The target is 5-hydroxyisourate hydrolase from Erpetoichthys calabaricus: MRMALASGSILTTHVLNTANGIPAAHLGLSIHRADSVHSEWNFVSTGITNSDGRCFNLLTSETFTPGIYKIRFETGDYWNKLGEVGFYPYVEIIFNITDPTQKHHLPLLISRFSYSTYRGS

The starting design is a 63-residue minibinder: SISEEERIVRLRITLILENGEVRVLEVILKRSKGQRTVRLIVEMYEESGLPVKEVIVKEEVLQ

In silico complex, binder last:
């Protein structure tokens, strides 16, 4: 499915609930782009992870510009829906995209008390 | 009274990637969930374009 991602989506994410060994399904997220001139974050898109913990089409080649972006994962709400309480009310990851022709995959591994991410391709 | 599978463990998961990089993760979970969690992490790395050459898992029982 690499061809489909290259044609329409330059940013994808995959969230895994490592505490329970399951995909983090139905987790809300939003993307903003930095406006350094006004010291603001401008809304770009929003999404919800599917049953596999994946979210596609967060940024497309048609609307994407190089810049500093922030993705906010509503991890606190995710834990609350499971009847659990996480230490982090949400997780924000700031990243820089300079070449919109490259594939960007941002996985997130969460537990109630930790998270990690890395850049995939 | 608590079965071994219901113990809470900390897993230190070392991923040796095909590109030569090493990634270390720690997770705390029920022991019975350990194998599935490791498998899902490896699958996520491979889907991210980071194929895993070797996985080393060290377990510490917490309670």
């Amino acid at each position: 499915m690499r061809m489909a991602l290259a044609s329409g989506s330059i940013l994808t994410t995959h969230v895994l609930n490592t505490a329970n060994g399951i995909p983090a399904a139905h987790l809300g997220l939003s993307i903003h782009r930095a406006d350094s001139v006004h010291s603001e974050w401008n809304f770009v898109s929003t999404g919800i992870t599917n049953s596999d913990g994946r979210c596609f089409n967060l940024l497309t080649s048609e609307t994407f510009t190089p810049g500093i972006y922030k993705i906010r994962f509503e991890t606190g709400d995710y834990w609350n829906k499971l009847g659990e309480v996480g230490f982090y009310p949400y997780v924000e990851i700031i990243f820089n995209i300079t070449d919109p022709t490259q594939k960007h995959h941002l996985p997130l591994l969460i537990s109630r008390f930790s998270y990690s991410t890395y850049r995939g391709s | 009274s608590i079965s071994e599978e219901e113990r809470i463990v900390r897993l230190r998961i070392t991923l040796i990637l095909e590109n030569g990089e090493v990634r270390v993760l720690e997770v705390i979970l029920k022991r019975s969930k350990g194998q599935r969690t490791v498998r899902l992490i490896v699958e996520m790395y491979e889907e991210s374009g980071l194929p895993v050459k070797e996985v080393i898992v060290k377990e510490e029982v917490l309670q």

The site on the target comprises strand residues H14 to N17, G21 to P23, R54, H105 and P107 to L109, with loop residues T18 to N20 and Y118 to G120. All structures here are computed, and every binding outcome is a prediction from a modeled interface, not a measurement.

Each candidate is made from the incumbent, the best design so far, and compared with it. Mutated positions always belong to the binder. The starting design has no reliable placement on the target, so its residues have no contacts to describe.

Would a candidate with I to L at position 41 and S to Y at position 48, both in the helix, outcompete the incumbent?

Result: No, it is predicted to lose. It finds no dependable pose either, so contacts cannot explain the loss.

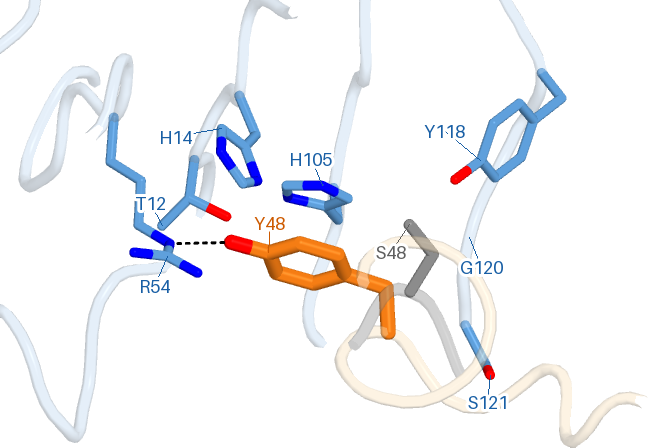
S to Y at position 48 with target H14, H105 and Y118, showing the old side chain in gray, the new one in orange and target residues in blue. Each close-up shows one of several predicted models, with close polar atoms joined by dashes; the description keeps to bonds found in a majority of the models.

What is the expected outcome of L to Y at position 40 and I to M at position 41, neighbors in the helix?

Result: Binding is predicted to stay about the same. The aromatic ring and flexible methionine leave the placement unresolved, and neither is kept.

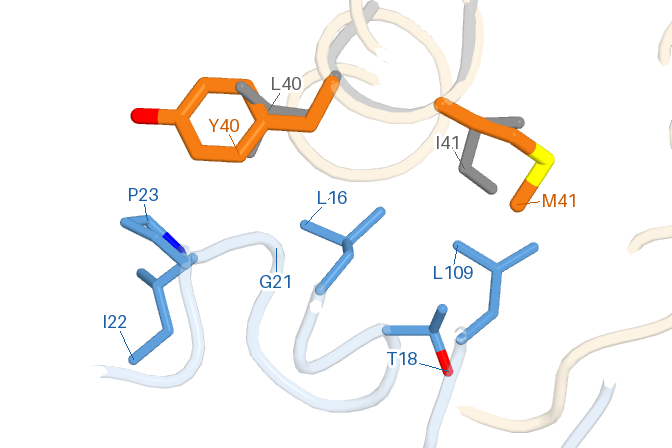
L to Y at position 40 and I to M at position 41, with target L16, I22, P23 and L109.

What effect should we expect from R to V at position 23, in the second strand, and L to E at loop position 50?

Result: They are expected to diminish binding. The binder becomes more negative, but without a settled pose the cause is unclear.

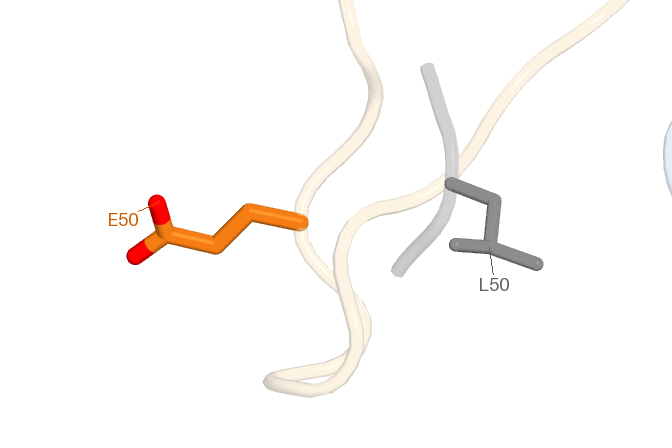
L to E at position 50, with the old binder laid onto the new pose and no target residue close enough to draw.

Would V to A at strand position 27 and Y to E at helix position 45 beat the incumbent?

Result: No, weaker binding is predicted. Both mutations remove nonpolar surface, though there is no trustworthy interface to show whether that matters.

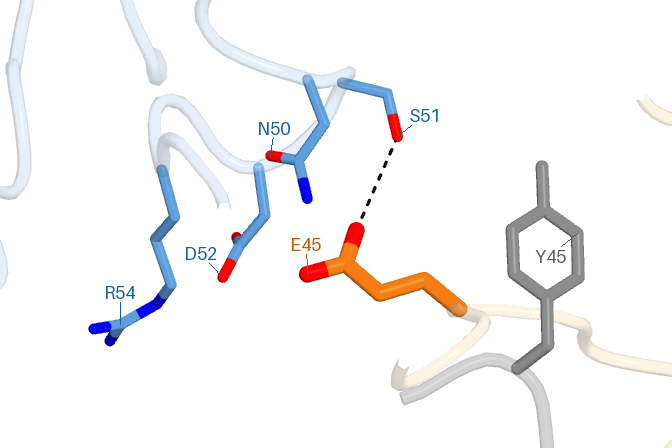
Y to E at position 45, with the old binder laid onto the new pose and target D52 and R54 drawn.

How is binding likely to respond to R to K at position 36 and S to D at position 48, both helical?

Result: It is predicted to diminish. One mutation conserves a positive charge and the other adds a negative one, but the placement remains too uncertain to interpret.

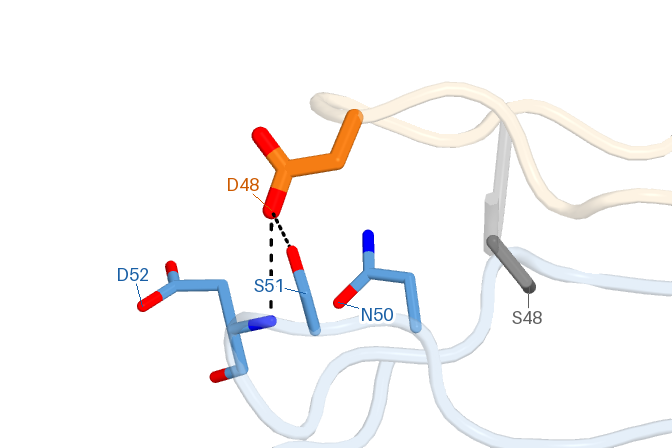
S to D at position 48, with the old binder laid onto the new pose and target N50, S51 and D52 drawn.

What is the expected effect of M to Q at position 44 and E to D at position 47, about a helical turn apart?

Result: They are expected to enhance binding, and this candidate becomes the incumbent. A well-defined pose appears. Binder Q44 lies against target H14, L16, P107 and Y118, and hydrogen bonds to Y118 and the H14 backbone. Binder D47 forms a salt bridge with target R54. Glutamine plausibly suits this pocket because it has roughly methionine's reach but ends in a polar amide, although the credit belongs to the pair.

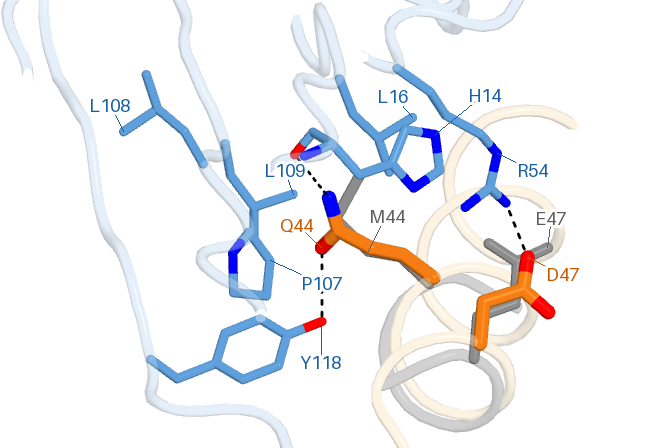
M to Q at position 44 and E to D at position 47, with target H14, L16, R54, P107 and Y118.

Binder R36 rests on target G21 and hydrogen bonds to the backbone of N20 and G21, while binder G49, in a loop, grazes target S121. Would R to A at position 36 and G to H at position 49 outcompete the incumbent?

Result: Plausibly not; they look evenly matched in the prediction, and the incumbent stays. A36 loses the hydrogen bonds, but H49 leans on target S121, and binder T37 gains a hydrogen bond to the target's G21 backbone. Gains and losses may cancel.

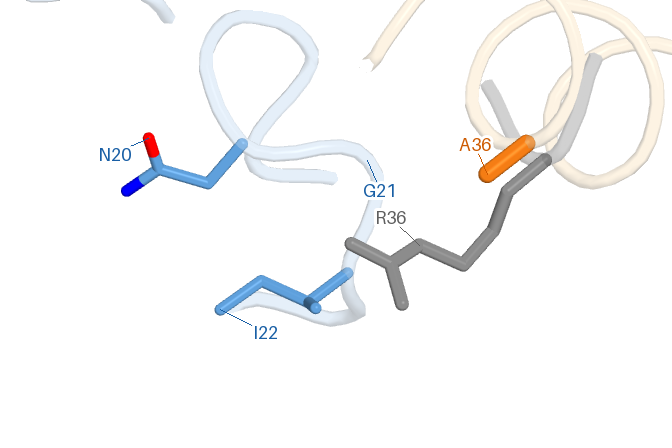
R to A at position 36, with target N20, G21 and I22.

In the binder's helix, L40 contacts target L16, G21 and I22, Y45 meets target Y118, and D47 pairs with target R54. What should follow from L to Y at position 40, Y to F at position 45 and D to F at position 47?

Result: Greatly diminished binding is predicted, and the pose becomes unreliable. Phenylalanine cannot make the salt bridge, and tyrosine may be too bulky for leucine's place.

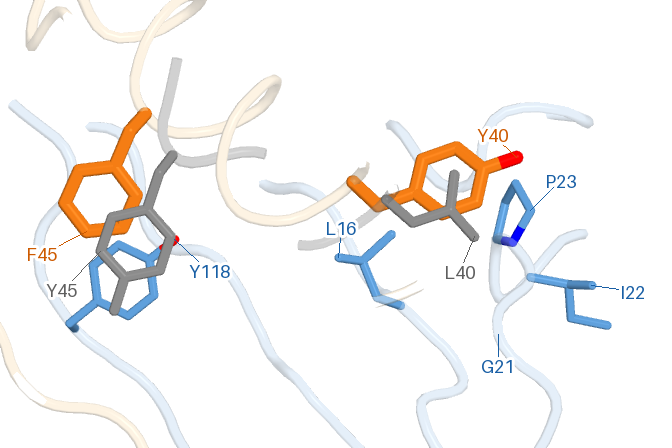
L to Y at position 40 and Y to F at position 45, with target L16, I22 and Y118.

Binder K33, in the helix, brushes target A19 and N20, while R36 and D47 hold their polar contacts. What is the effect of K to M at position 33, R to H at position 36 and D to Y at position 47?

Result: They are expected to diminish binding sharply. No clear placement survives. Since an earlier candidate tolerates losing R36, the missing charge opposite target R54 is a likelier cause, though it is not isolated.

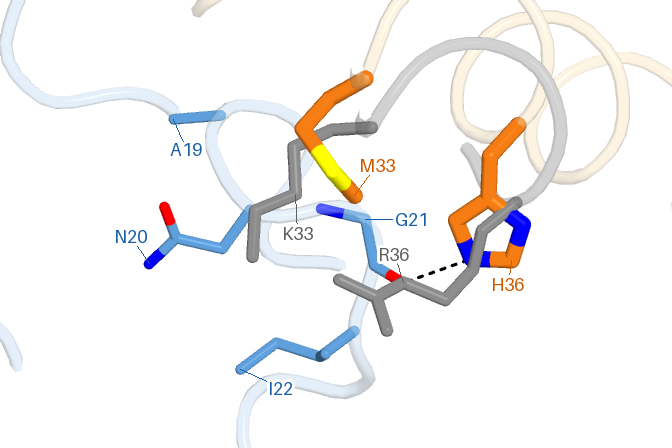
R to H at position 36 and K to M at position 33, with target A19, N20 and G21.

Binder L29, in the second strand, lightly touches target T18 and A19, and Q44 fills the pocket by target H14. Would L to Q at position 29 and Q to I at position 44 outdo the incumbent?

Result: No, the candidate is predicted to lose, and its pose is uncertain. Isoleucine's branched hydrocarbon side chain cannot reproduce glutamine's hydrogen bonds, which may contribute.

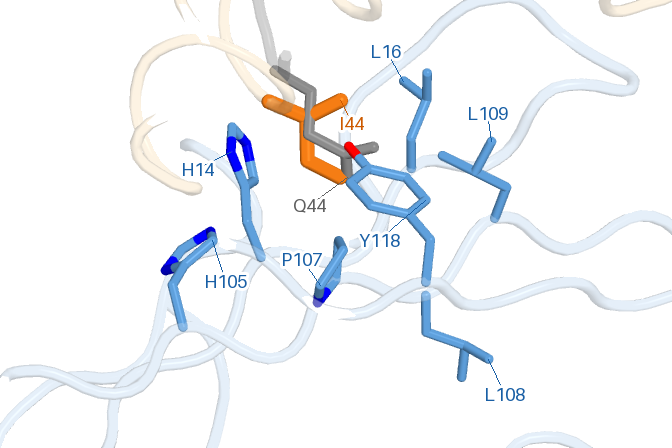
Q to I at position 44, with target H14, L16, P107 and Y118.

Binder V27 sits against target T18, and Q44 bonds to target H14 and Y118. What is the expected outcome of V to W at position 27 and Q to Y at position 44?

Result: Much weaker binding is predicted, with no credible pose. Large aromatic rings may not fit where the smaller side chains already meet the target.

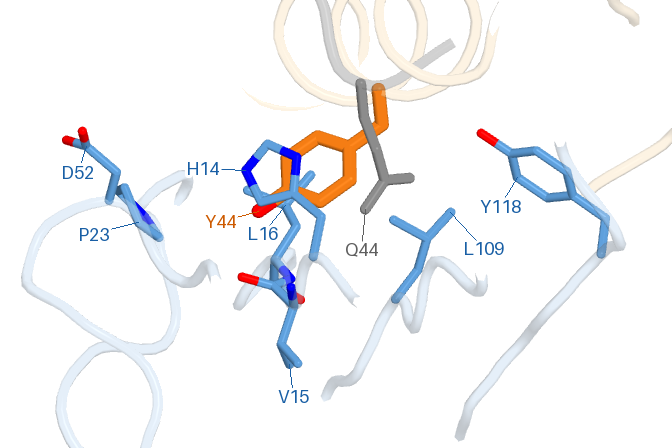
Q to Y at position 44, with target H14, L16, L109 and Y118.

Binder I28, in the second strand, just reaches target A19, whereas loop residue S3 and helix residue S32 make no lasting target contact. What should we expect from S to P at position 3, I to V at position 28 and S to K at position 32?

Result: They are expected to enhance binding greatly, and all three are carried forward. V28 now contacts target F113, and binder L50 gains packing against target G120. P3 and K32 still lack steady partners. A subtle change in seating is possible, but these modest contacts do not fully explain so large a gain.

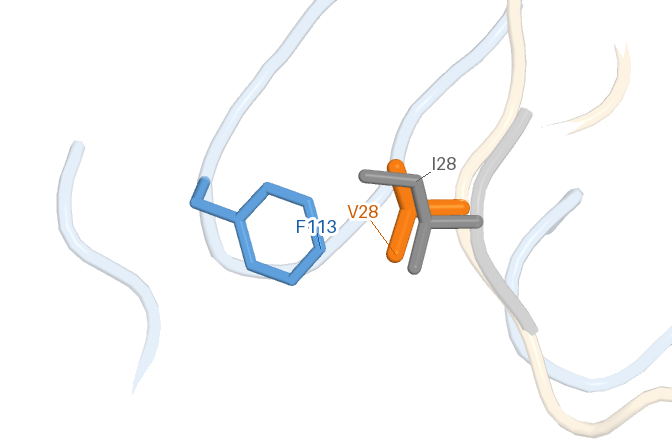
I to V at position 28, with target F113.

With binder V28 against target F113 and Q44 in its pocket, would V to R at position 28 and Q to L at position 44 outcompete the incumbent?

Result: No, it is predicted to lose by a wide margin, and the placement is no longer secure. A charge at a nonpolar contact and the loss of the pocket's amide could each be responsible.

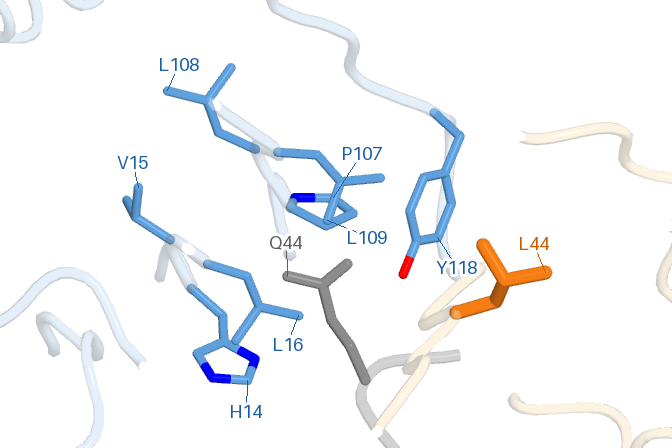
Q to L at position 44, with the candidate laid onto the earlier pose and target H14, L16 and Y118 drawn.

Binder S48 makes backbone hydrogen bonds with target S121, and L50 lies on target Y118 and G120. What is the likely outcome of S to D at position 48 and L to E at position 50?

Result: Predicted binding falls steeply, and no convincing pose remains. Glutamate is probably a poor substitute for leucine's nonpolar packing, and the nearby acids may repel each other.

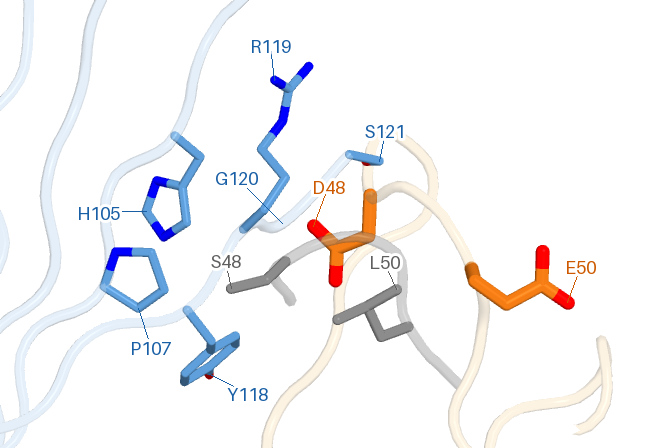
S to D at position 48 and L to E at position 50, with the candidate laid onto the earlier pose and target Y118, G120 and S121 drawn.

Binder Q44 reaches target H14 and Y118, and D47 bridges to target R54. What is the effect of Q to N at position 44 and D to E at position 47?

Result: They are expected to diminish binding greatly, and the pose is lost. The functional groups are unchanged, but the amide's side chain is a carbon shorter and the acid's a carbon longer. This suggests that reach matters at one or both positions.

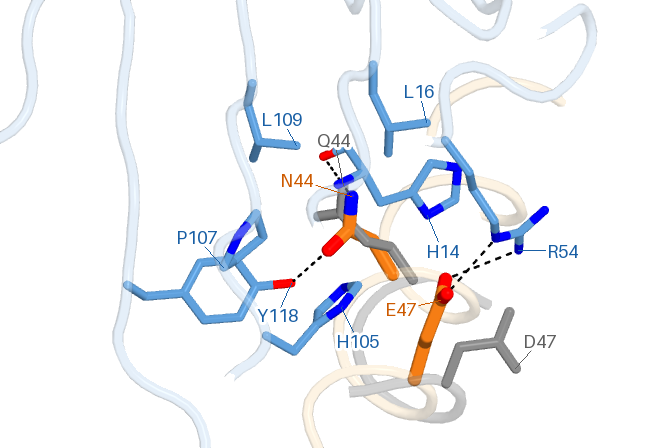
Q to N at position 44 and D to E at position 47, with target H14, R54 and Y118.

Binder T37, in the helix, touches target T18 and hydrogen bonds to its backbone. Binder E54, in the third strand, has no persistent target contact. Would T to L at position 37 and E to K at position 54 beat the incumbent?

Result: Yes, by a large predicted margin, and both mutations are kept. L37 gives up the hydrogen bond but covers target T18 and G21, while binder L40 trades target G21 for P23. Better nonpolar packing may outweigh the lost bond. Binder K54 has no steady partner, though its charge reversal could help indirectly.

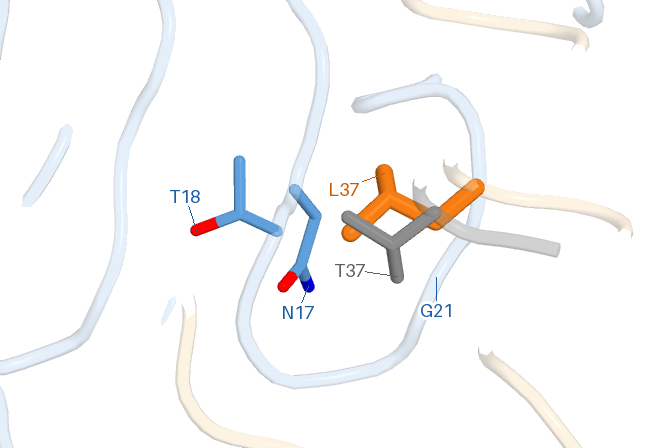
T to L at position 37, with target N17, T18 and G21.

Binder V28 now only skims target T18 and A19, K33 skims target N20 and G21, and Q44 keeps its pocket contacts. What should follow from V to M at position 28, K to T at position 33 and Q to L at position 44?

Result: Far weaker binding is predicted. M28 and T33 keep the same faint contacts. L44 fills the pocket and also reaches target L109, but lacks glutamine's hydrogen bonds. Binder L40 loses target P23, and Y45 loses its backbone hydrogen bond to target Y118. New hydrogen bonds from binder R36 and S48 apparently do not compensate.

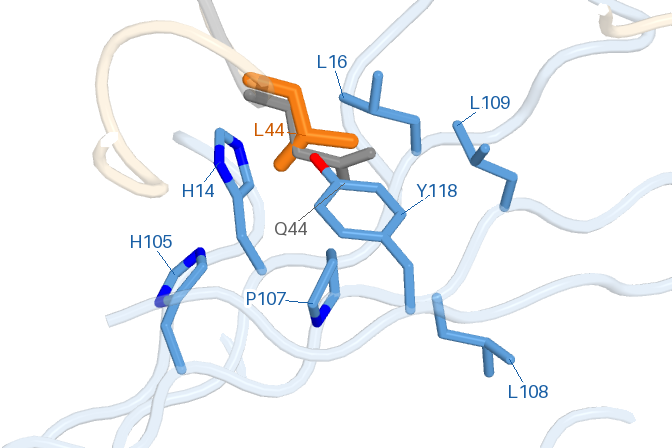
Q to L at position 44, with target H14, P107, L109 and Y118.

Binder L29 rests against target A19, and D47 is paired with target R54. What is the expected effect of L to Q at position 29 and D to S at position 47?

Result: They are expected to diminish binding severely. Q29 hydrogen bonds to the backbone of target T18 and A19, and S47 to target R54. Binder R36 and S48 add bonds to target G21 and H105, respectively. These neutral bonds seem a poor exchange for a salt bridge and nonpolar packing, perhaps because polar groups must shed water to form them.

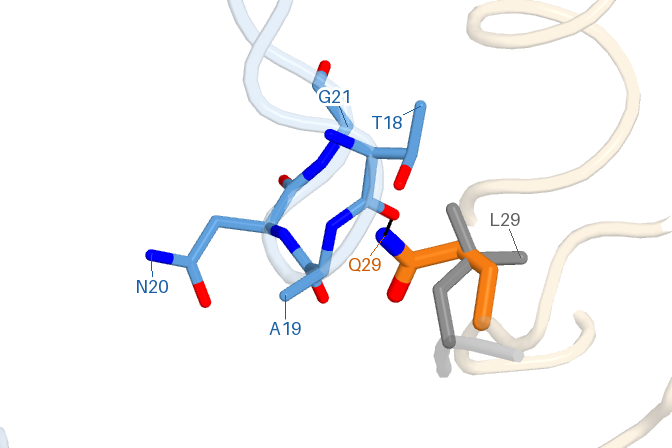
L to Q at position 29, with target T18 and A19.

Binder L37 covers target T18 and G21, and Q44 bonds to target H14 and Y118. Would L to I at position 37 and Q to M at position 44 outcompete the incumbent?

Result: No, it is predicted to lose heavily. I37 keeps the same partners. M44 occupies the pocket without hydrogen bonding, and both it and binder I41 gain contact with target L109. Binder S48 also touches and bonds to target Y118. The likeliest reading is that these additions cannot replace the amide, although branching at position 37 may also cost something.

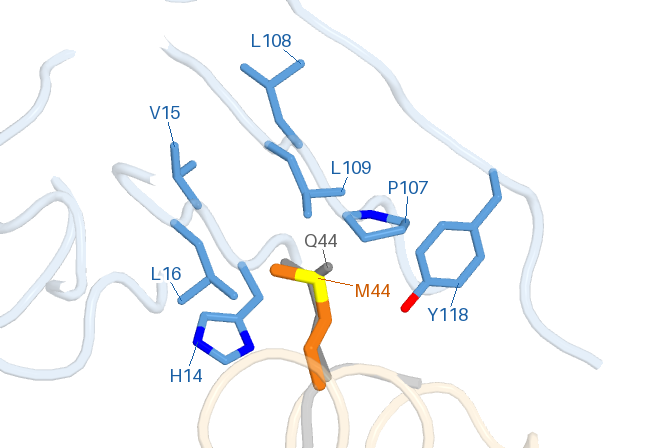
Q to M at position 44, with target H14, L16, L109 and Y118.

The best design overall is the incumbent formed by T to L at position 37 and E to K at position 54. It also carries the earlier P3, V28, K32, Q44 and D47. Its modeled interface is confident, and it is predicted to bind far better than the start.

Its sequence is: SIPEEERIVRLRITLILENGEVRVLEVVLKRKKGQRLVRLIVEQYEDSGLPVKKVIVKEEVLQ

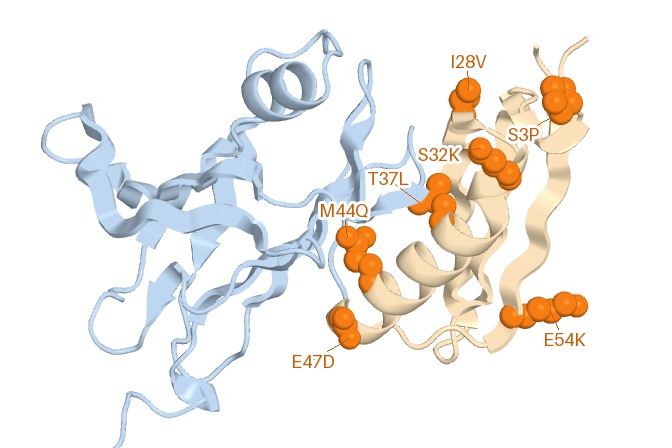
The whole final complex, with the target pale blue, the binder pale orange and side chains that differ from the start as orange spheres.

Against this target, the predictions favor a helix that combines precisely placed polar groups with nonpolar packing. Every candidate changes several residues, so preferences at single positions are inferences. The best supported are glutamine at binder position 44, hydrogen bonding to target Y118 and the H14 backbone, and aspartate at position 47, which joins binder E43 in pairing with target R54.

Around that center, the predictions favor leucine at position 37 over target T18 and G21, and leucine at position 40 over target L16, I22 and P23. Binder V27 and L29 supply aliphatic contacts to target T18 and A19, while binder Y45 and L50 cover target Y118. They disfavor nonpolar, aromatic or shorter side chains at position 44, removing the charge at position 47, acids at positions 48 and 50, and trading the packing at position 29 for hydrogen bonds.